Student: What surface does this nanobody cover? The target is the cytotoxic translational repressor of a toxin-antitoxin stability system.

Target sequence: MNEVVYTRKAAKQLRRIQPVDSKAIRNECNKLTGMPNCSNVKALTNHEYQYRLRVGNFRVFFNFDGAICIVTIEEVKKRDERTY

Starting nanobody: QVQLVESGGGLVQAGDSLRVSCAGSGFIFSFKMMGWFRQAPGKEREFVASIIGRGRINYADSVRGRFTISRDNAESMMYLQMNSLKPEDTAVYYCAASHSVFYDYYDEEFYEYWGQGTQVTVSS

Here is the predicted structure of the unmutated complex.
Amino acid sequence: MNEVVYTRKAAKQLRRIQPVDSKAIRNECNKLTGMPNCSNVKALTNHEYQYRLRVGNFRVFFNFDGAICIVTIEEVKKRDERTY
Amino acid sequence: QVQLVESGGGLVQAGDSLRVSCAGSGFIFSFKMMGWFRQAPGKEREFVASIIGRGRINYADSVRGRFTISRDNAESMMYLQMNSLKPEDTAVYYCAASHSVFYDYYDEEFYEYWGQGTQVTVSS
């Protein structure tokens, strides 16, 4: 079971998001303790981050290190035509 | 409903020891980040200590070597053992918790649940 840790950047992005959405995002991120066996996760290619989790209109970008069992939440962004 | 309740505060002399406790209700394993903060009269609340994830512990520089944080998940308790107390340690001590782990464990904004506080007074 993996530990899910938020970077300062991701935490500040969550702070700018309405509380109800921020709570929903954190609830879905808690499920990433189950990586690599998680739903709503897409592996990214040609991207600075390894994975993307979909939560409603938001996308959570994260890295997973299976050797040390850590999921690092790197960014939380609202969906637009440039994000997956 | 999650509740945190501090206890064990009191009046002590400089050099004394005191242990404050934080009792949690609700799910004993739901908190992934817990900590102690304190607020002296007329000052902002400041970080004291944290216990995070699989047992990673952090202390503010002002208390390192004198204070020890610990956690008993079976009893839903967190403790702060305060040794070699100084008058500048006088404050209301708050326990705090979060269901998530943040790199900025010292920032009170990322703690979702707070106790009411327990007064610790250290006379010279």

Tutor: It covers the target's N-terminal strand, with Glu3, Val5 and Tyr6, and nearby helical surface bearing Arg8, Ala11, Arg15, Arg26 and Asn30. Numbering is sequential along each chain, without an antibody scheme. All structures and binding outcomes here are computational estimates, and none has been measured.

Student: What does Ser100Arg do in the binder's CDR3?

Tutor: It scores below the starting sequence, which remains the parent. Neither has a reliable placement on the target, so contacts cannot explain the difference.

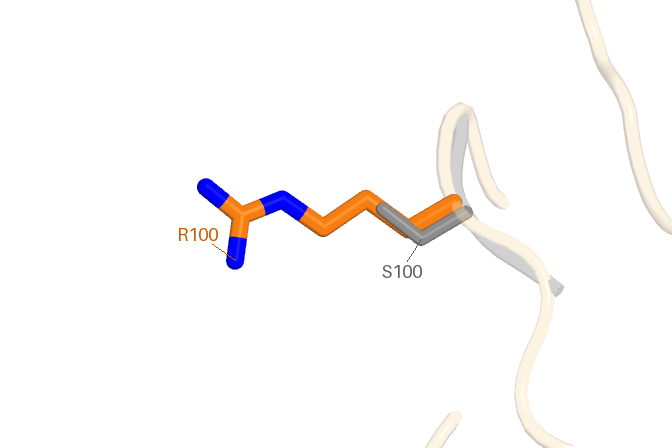
Ser100Arg, with the old binder overlaid on the new pose and no target residue close enough to draw; close-ups show old side chains gray, new ones orange and target residues blue. These views use one predicted model apiece and draw its polar contacts as dashes; some don't hold up in repeat predictions, and the text doesn't count them.

Student: And Gly53Ala, in CDR2?

Tutor: Predicted binding is essentially unchanged. The added methyl finds no consistent partner on the target, and the parent sequence stays.

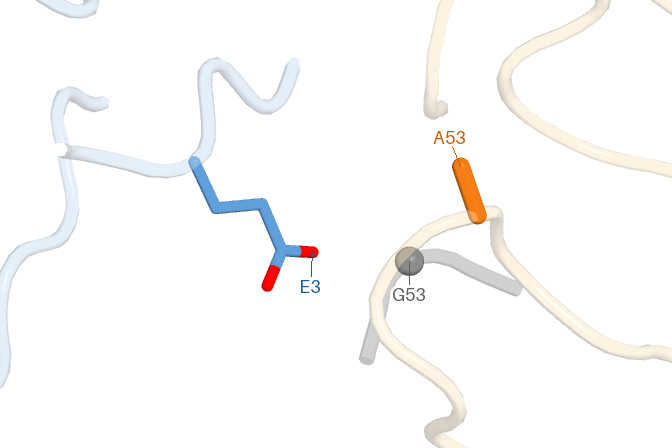
Gly53Ala with target Glu3.

Student: What about Ile28Ala + Val101Ile, in CDR1 and CDR3?

Tutor: The modelled interface improves greatly, making this the parent sequence. The binder now has a defined pose: Ile101 rests against target Glu3 and Val5 and forms a backbone hydrogen bond with Tyr6, while Ala28 makes no lasting contact. That suggests a role for Ile101, but neither mutation is tested alone.

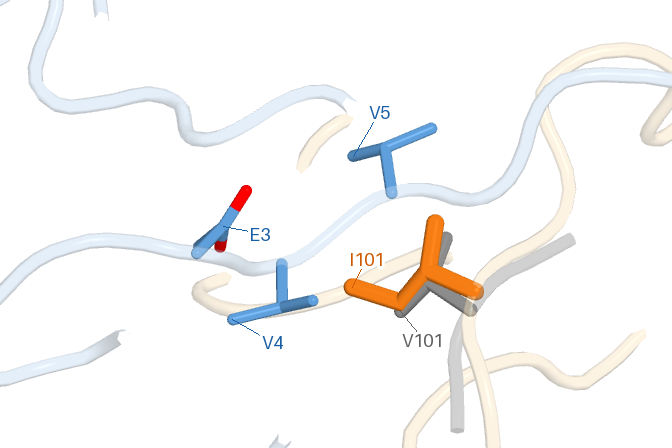
Val101Ile with target Glu3, Val4 and Val5.

Student: How does Arg56Gly fare in CDR2?

Tutor: Predicted binding is much weaker. Arg56 forms a salt bridge with target Glu3; glycine removes it, and the whole pose becomes uncertain.

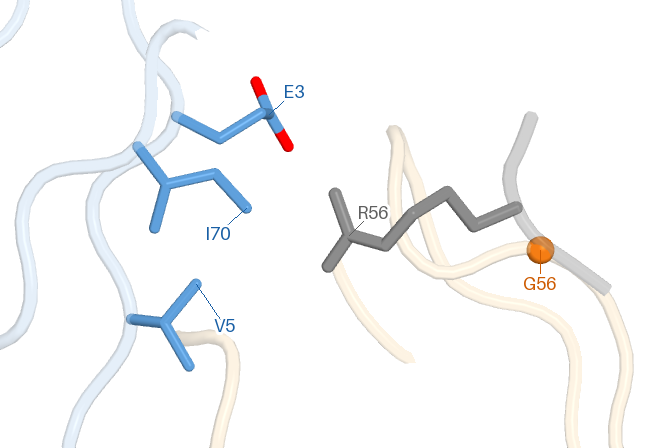
Arg56Gly with target Glu3, Val5 and Ile70.

Student: And Arg56Ser?

Tutor: This candidate scores below the parent sequence. Serine also gives up the bridge to target Glu3 and appears too short to reach anything else. Arg56 stays.

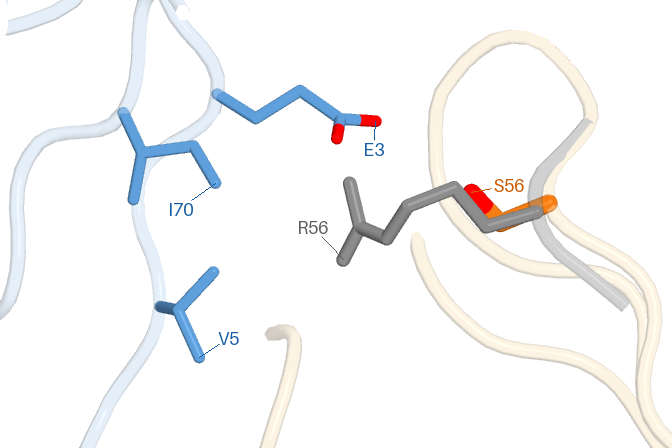
Arg56Ser with target Glu3, Val5 and Ile70.

Student: What happens with Phe102Tyr in CDR3?

Tutor: It is expected to enhance affinity and is carried forward. Both rings lie against target Tyr6 and Ala11, but the new hydroxyl also hydrogen-bonds to Arg26. That bond plausibly outweighs the loss of binder Glu112's salt bridge to the same arginine.

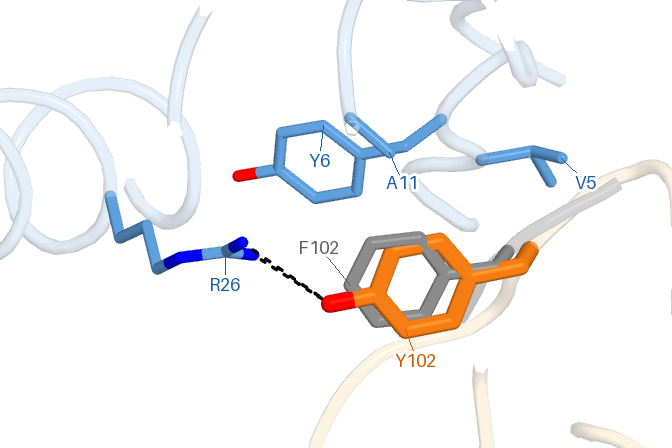
Phe102Tyr with target Val5, Tyr6, Ala11 and Arg26.

Student: How about Phe110Tyr, further along CDR3?

Tutor: The modelled interface deteriorates, so Phe110 stays. Phenylalanine touches target Arg8, Ala11 and Arg15. Tyrosine gains a hydrogen bond to Arg15 but leaves Arg8, and binder Asp107 and Glu109 lose their salt bridges to Arg8. The new bond seems a poor trade.

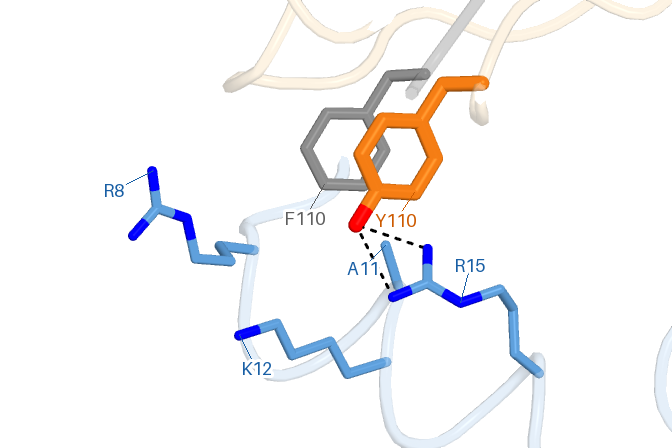
Phe110Tyr with target Arg8, Ala11, Lys12 and Arg15.

Student: What does Tyr103Arg do in that loop?

Tutor: Predicted binding is stronger, and this becomes the parent sequence. The backbone hydrogen bond with target Tyr6 persists, while the residue's packing shifts from Val5 to Thr7. A flexible side chain may fit better there than a ring.

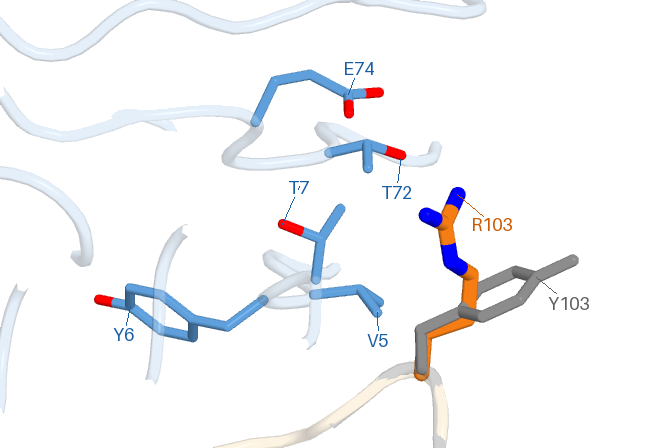
Tyr103Arg with target Val5, Tyr6, Thr7 and Glu74.

Student: And Ser100Phe + Asp104Trp, both in CDR3?

Tutor: The pair scores far below the parent sequence. Ser100 touches target Tyr6 and hydrogen-bonds to Arg26, while Asp104 lies against Arg8 and forms a salt bridge with it. With bulky aromatics replacing both, no dependable pose remains, and the blame cannot be divided.

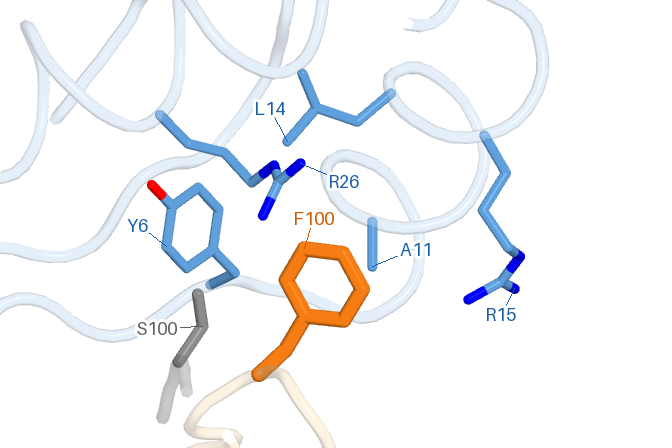
Ser100Phe with target Tyr6, Ala11, Leu14, Arg15 and Arg26.

Student: What about Ser100Asp?

Tutor: The modelled interface improves, and Asp100 joins the parent sequence. It keeps the contact with target Tyr6 and turns serine's hydrogen bond to Arg26 into a salt bridge. A short acidic side chain appears well matched to that positive charge.

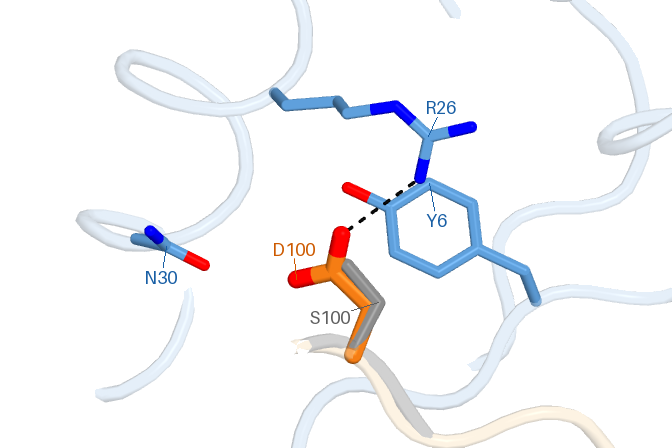
Ser100Asp with target Tyr6, Arg26 and Asn30.

Student: How does Phe110Val compare?

Tutor: It is expected to reduce affinity sharply. The ring's contacts with target Arg8 and Ala11 vanish, valine presumably being too short. Binder Asp107 gains packing against Arg8, but losses spread: binder Arg54, Tyr102 and Arg103 give up contacts with target Glu3, Arg26 and Thr7, respectively.

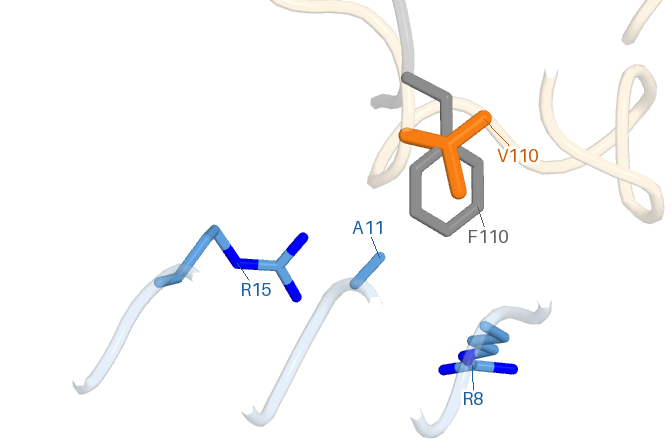
Phe110Val with target Arg8, Ala11 and Arg15.

Student: What of Lys32Thr, in CDR1?

Tutor: Predicted binding is weaker. Lysine hydrogen-bonds to target Asn30, which the shorter threonine apparently cannot reach. A new salt bridge between binder Arg103 and target Glu74 does not compensate, and Lys32 stays.

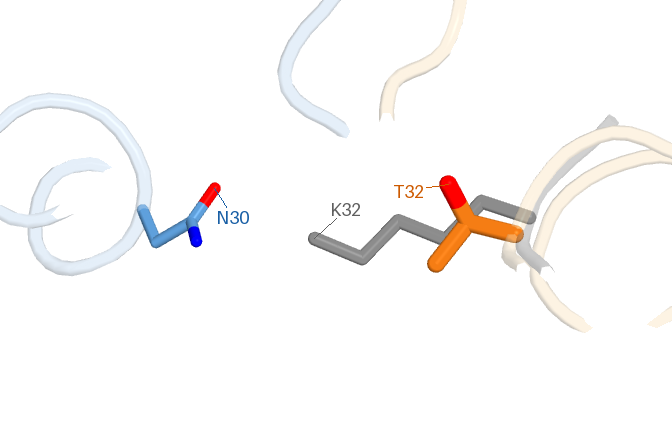
Lys32Thr with target Asn30.

Student: And Arg103Glu?

Tutor: It scores about level with the parent sequence, which keeps arginine. Glutamate preserves both the backbone bond with target Tyr6 and the contact with Thr7. Since opposite charges serve equally, arginine's earlier gain probably owes more to shape than to charge.

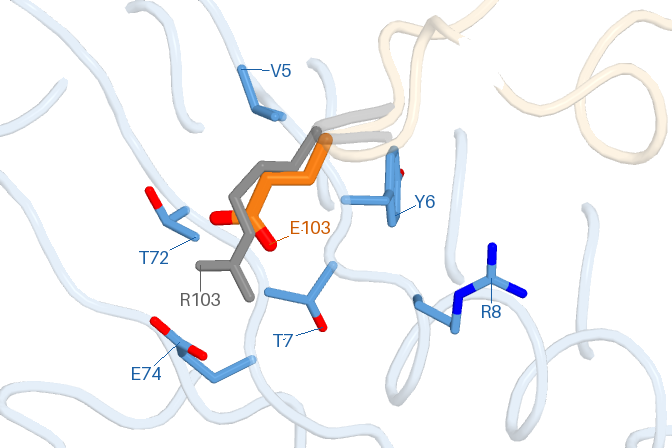
Arg103Glu with target Tyr6, Thr7, Arg8 and Glu74.

Student: What does Tyr102Met do?

Tutor: The modelled interface deteriorates. Methionine still touches target Tyr6 and Ala11 but loses the hydrogen bond to Arg26. Like phenylalanine, it lacks the hydroxyl, which likely explains the preference for tyrosine.

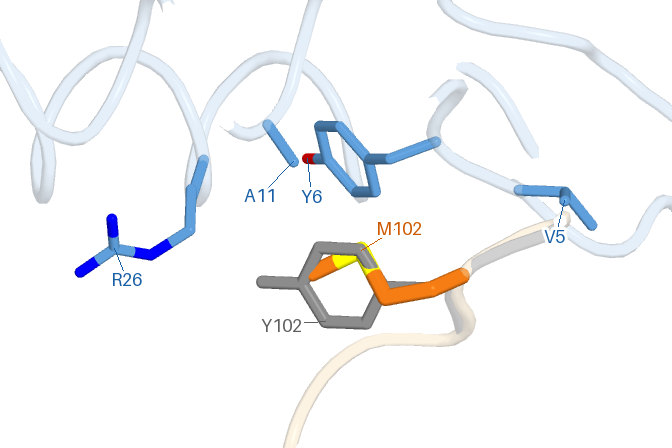
Tyr102Met with target Tyr6, Ala11 and Arg26.

Student: How about Arg56Trp?

Tutor: Predicted binding holds about steady, and Arg56 is retained. Tryptophan exchanges the salt bridge with target Glu3 for packing against Val5. Taken with glycine and serine, this suggests the position needs enough size to reach the strand, with either chemistry.

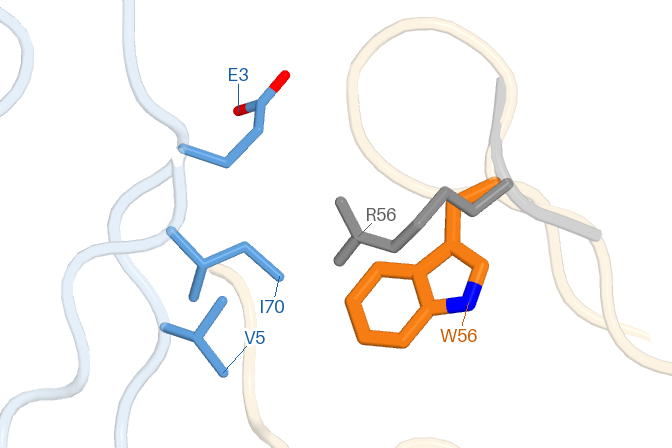
Arg56Trp with target Glu3, Val5 and Ile70.

Student: And Ile101Phe?

Tutor: This candidate scores far below the parent sequence. Phenylalanine keeps target Val5 and the backbone bond with Tyr6 but loses Glu3, and binder Tyr102 loses its bond to target Arg26. The larger ring may displace the loop.

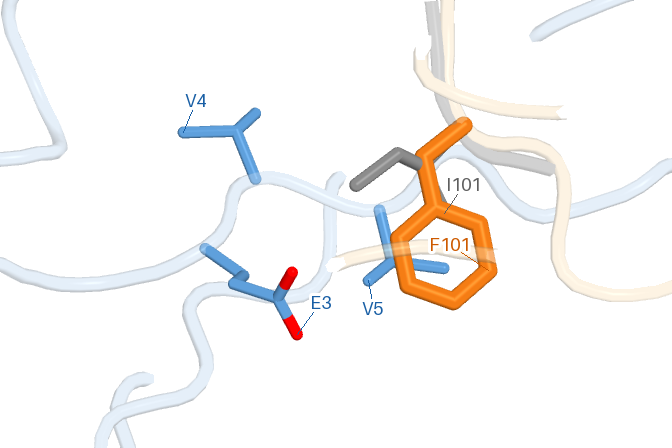
Ile101Phe with target Glu3, Val4 and Val5.

Student: What happens with Asp104Ser?

Tutor: Predicted binding is much weaker. Aspartate's packing and salt bridge with target Arg8 give way to a hydrogen bond. A neutral hydroxyl seems an inadequate substitute for the negative charge.

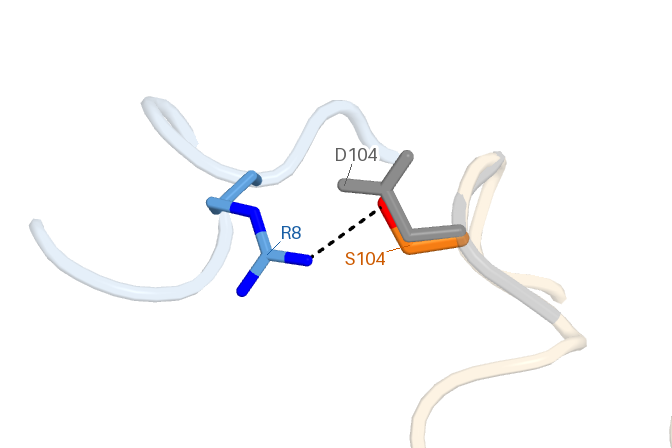
Asp104Ser with target Arg8.

Student: And Asp104Trp + Phe110Asp?

Tutor: Together they are expected to reduce affinity greatly. Asp104's bridge to target Arg8 and Phe110's contacts with Arg8 and Ala11 are removed, and the binder no longer settles convincingly. Either mutation, or both, could be responsible.

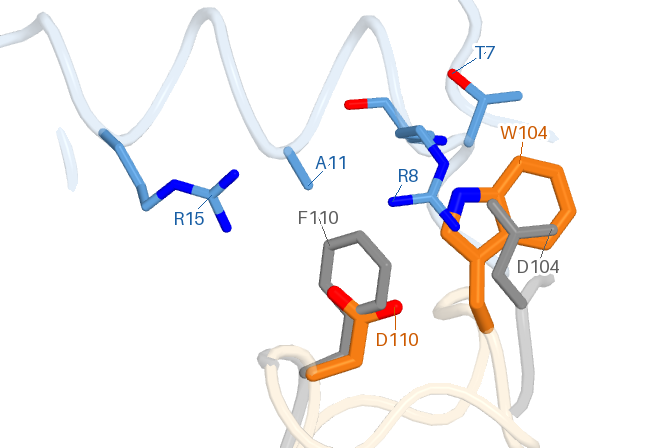
Asp104Trp + Phe110Asp overlaid on the earlier design's pose, with target Thr7, Arg8, Ala11 and Arg15.

Student: What about Asp100Val?

Tutor: The modelled interface deteriorates badly. Valine still touches target Tyr6 but offers Arg26 no polar partner, the likely cause. Binder Arg103 gains a salt bridge to target Glu74, and binder Glu109 packs against target Arg15, yet these fall short. Asp100 stays.

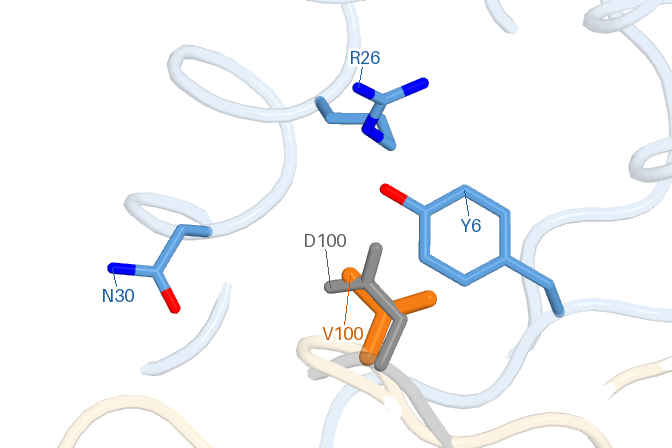
Asp100Val with target Tyr6, Arg26 and Asn30.

Student: Which design comes out best overall?

Tutor: The one carrying Ile28Ala + Ser100Asp + Val101Ile + Phe102Tyr + Tyr103Arg. It scores far above the start and has a confidently predicted interface.

Final sequence: QVQLVESGGGLVQAGDSLRVSCAGSGFAFSFKMMGWFRQAPGKEREFVASIIGRGRINYADSVRGRFTISRDNAESMMYLQMNSLKPEDTAVYYCAASHDIYRDYYDEEFYEYWGQGTQVTVSS

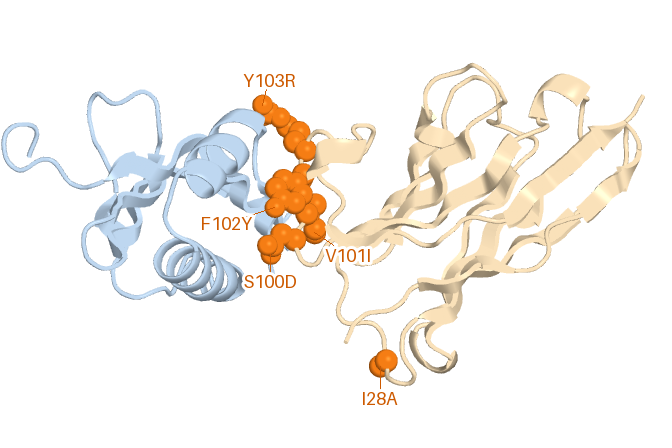
The final complex, with the target pale blue, the binder pale orange and side chains that differ from the start as orange spheres.

Student: So what does this target want from a binder?

Tutor: The predictions favor a CDR3 that runs along the target's N-terminal strand, with binder positions 101 and 103 making backbone hydrogen bonds to target Tyr6. Isoleucine suits 101, and either arginine or glutamate suits 103.

They also favor acidic partners for the target's arginines: binder Asp100 for Arg26, Asp104 and Asp107 for Arg8, and Glu109 for Arg8 and Arg15, though positions 107 and 109 are never varied. Binder Tyr102 adds a ring against target Tyr6 and Ala11 and a hydroxyl for Arg26, while binder Phe110 covers target Arg8 and Ala11.

Outside CDR3, binder Lys32 reaches target Asn30, binder Arg54 (also never varied) bonds to target Met1 and Glu3, and position 56 does best with a large residue, arginine or tryptophan.

The predictions argue against shortening binder positions 32 or 56, neutralizing 100 or 104, putting phenylalanine at 101, dropping the hydroxyl at 102, or replacing the plain ring at 110.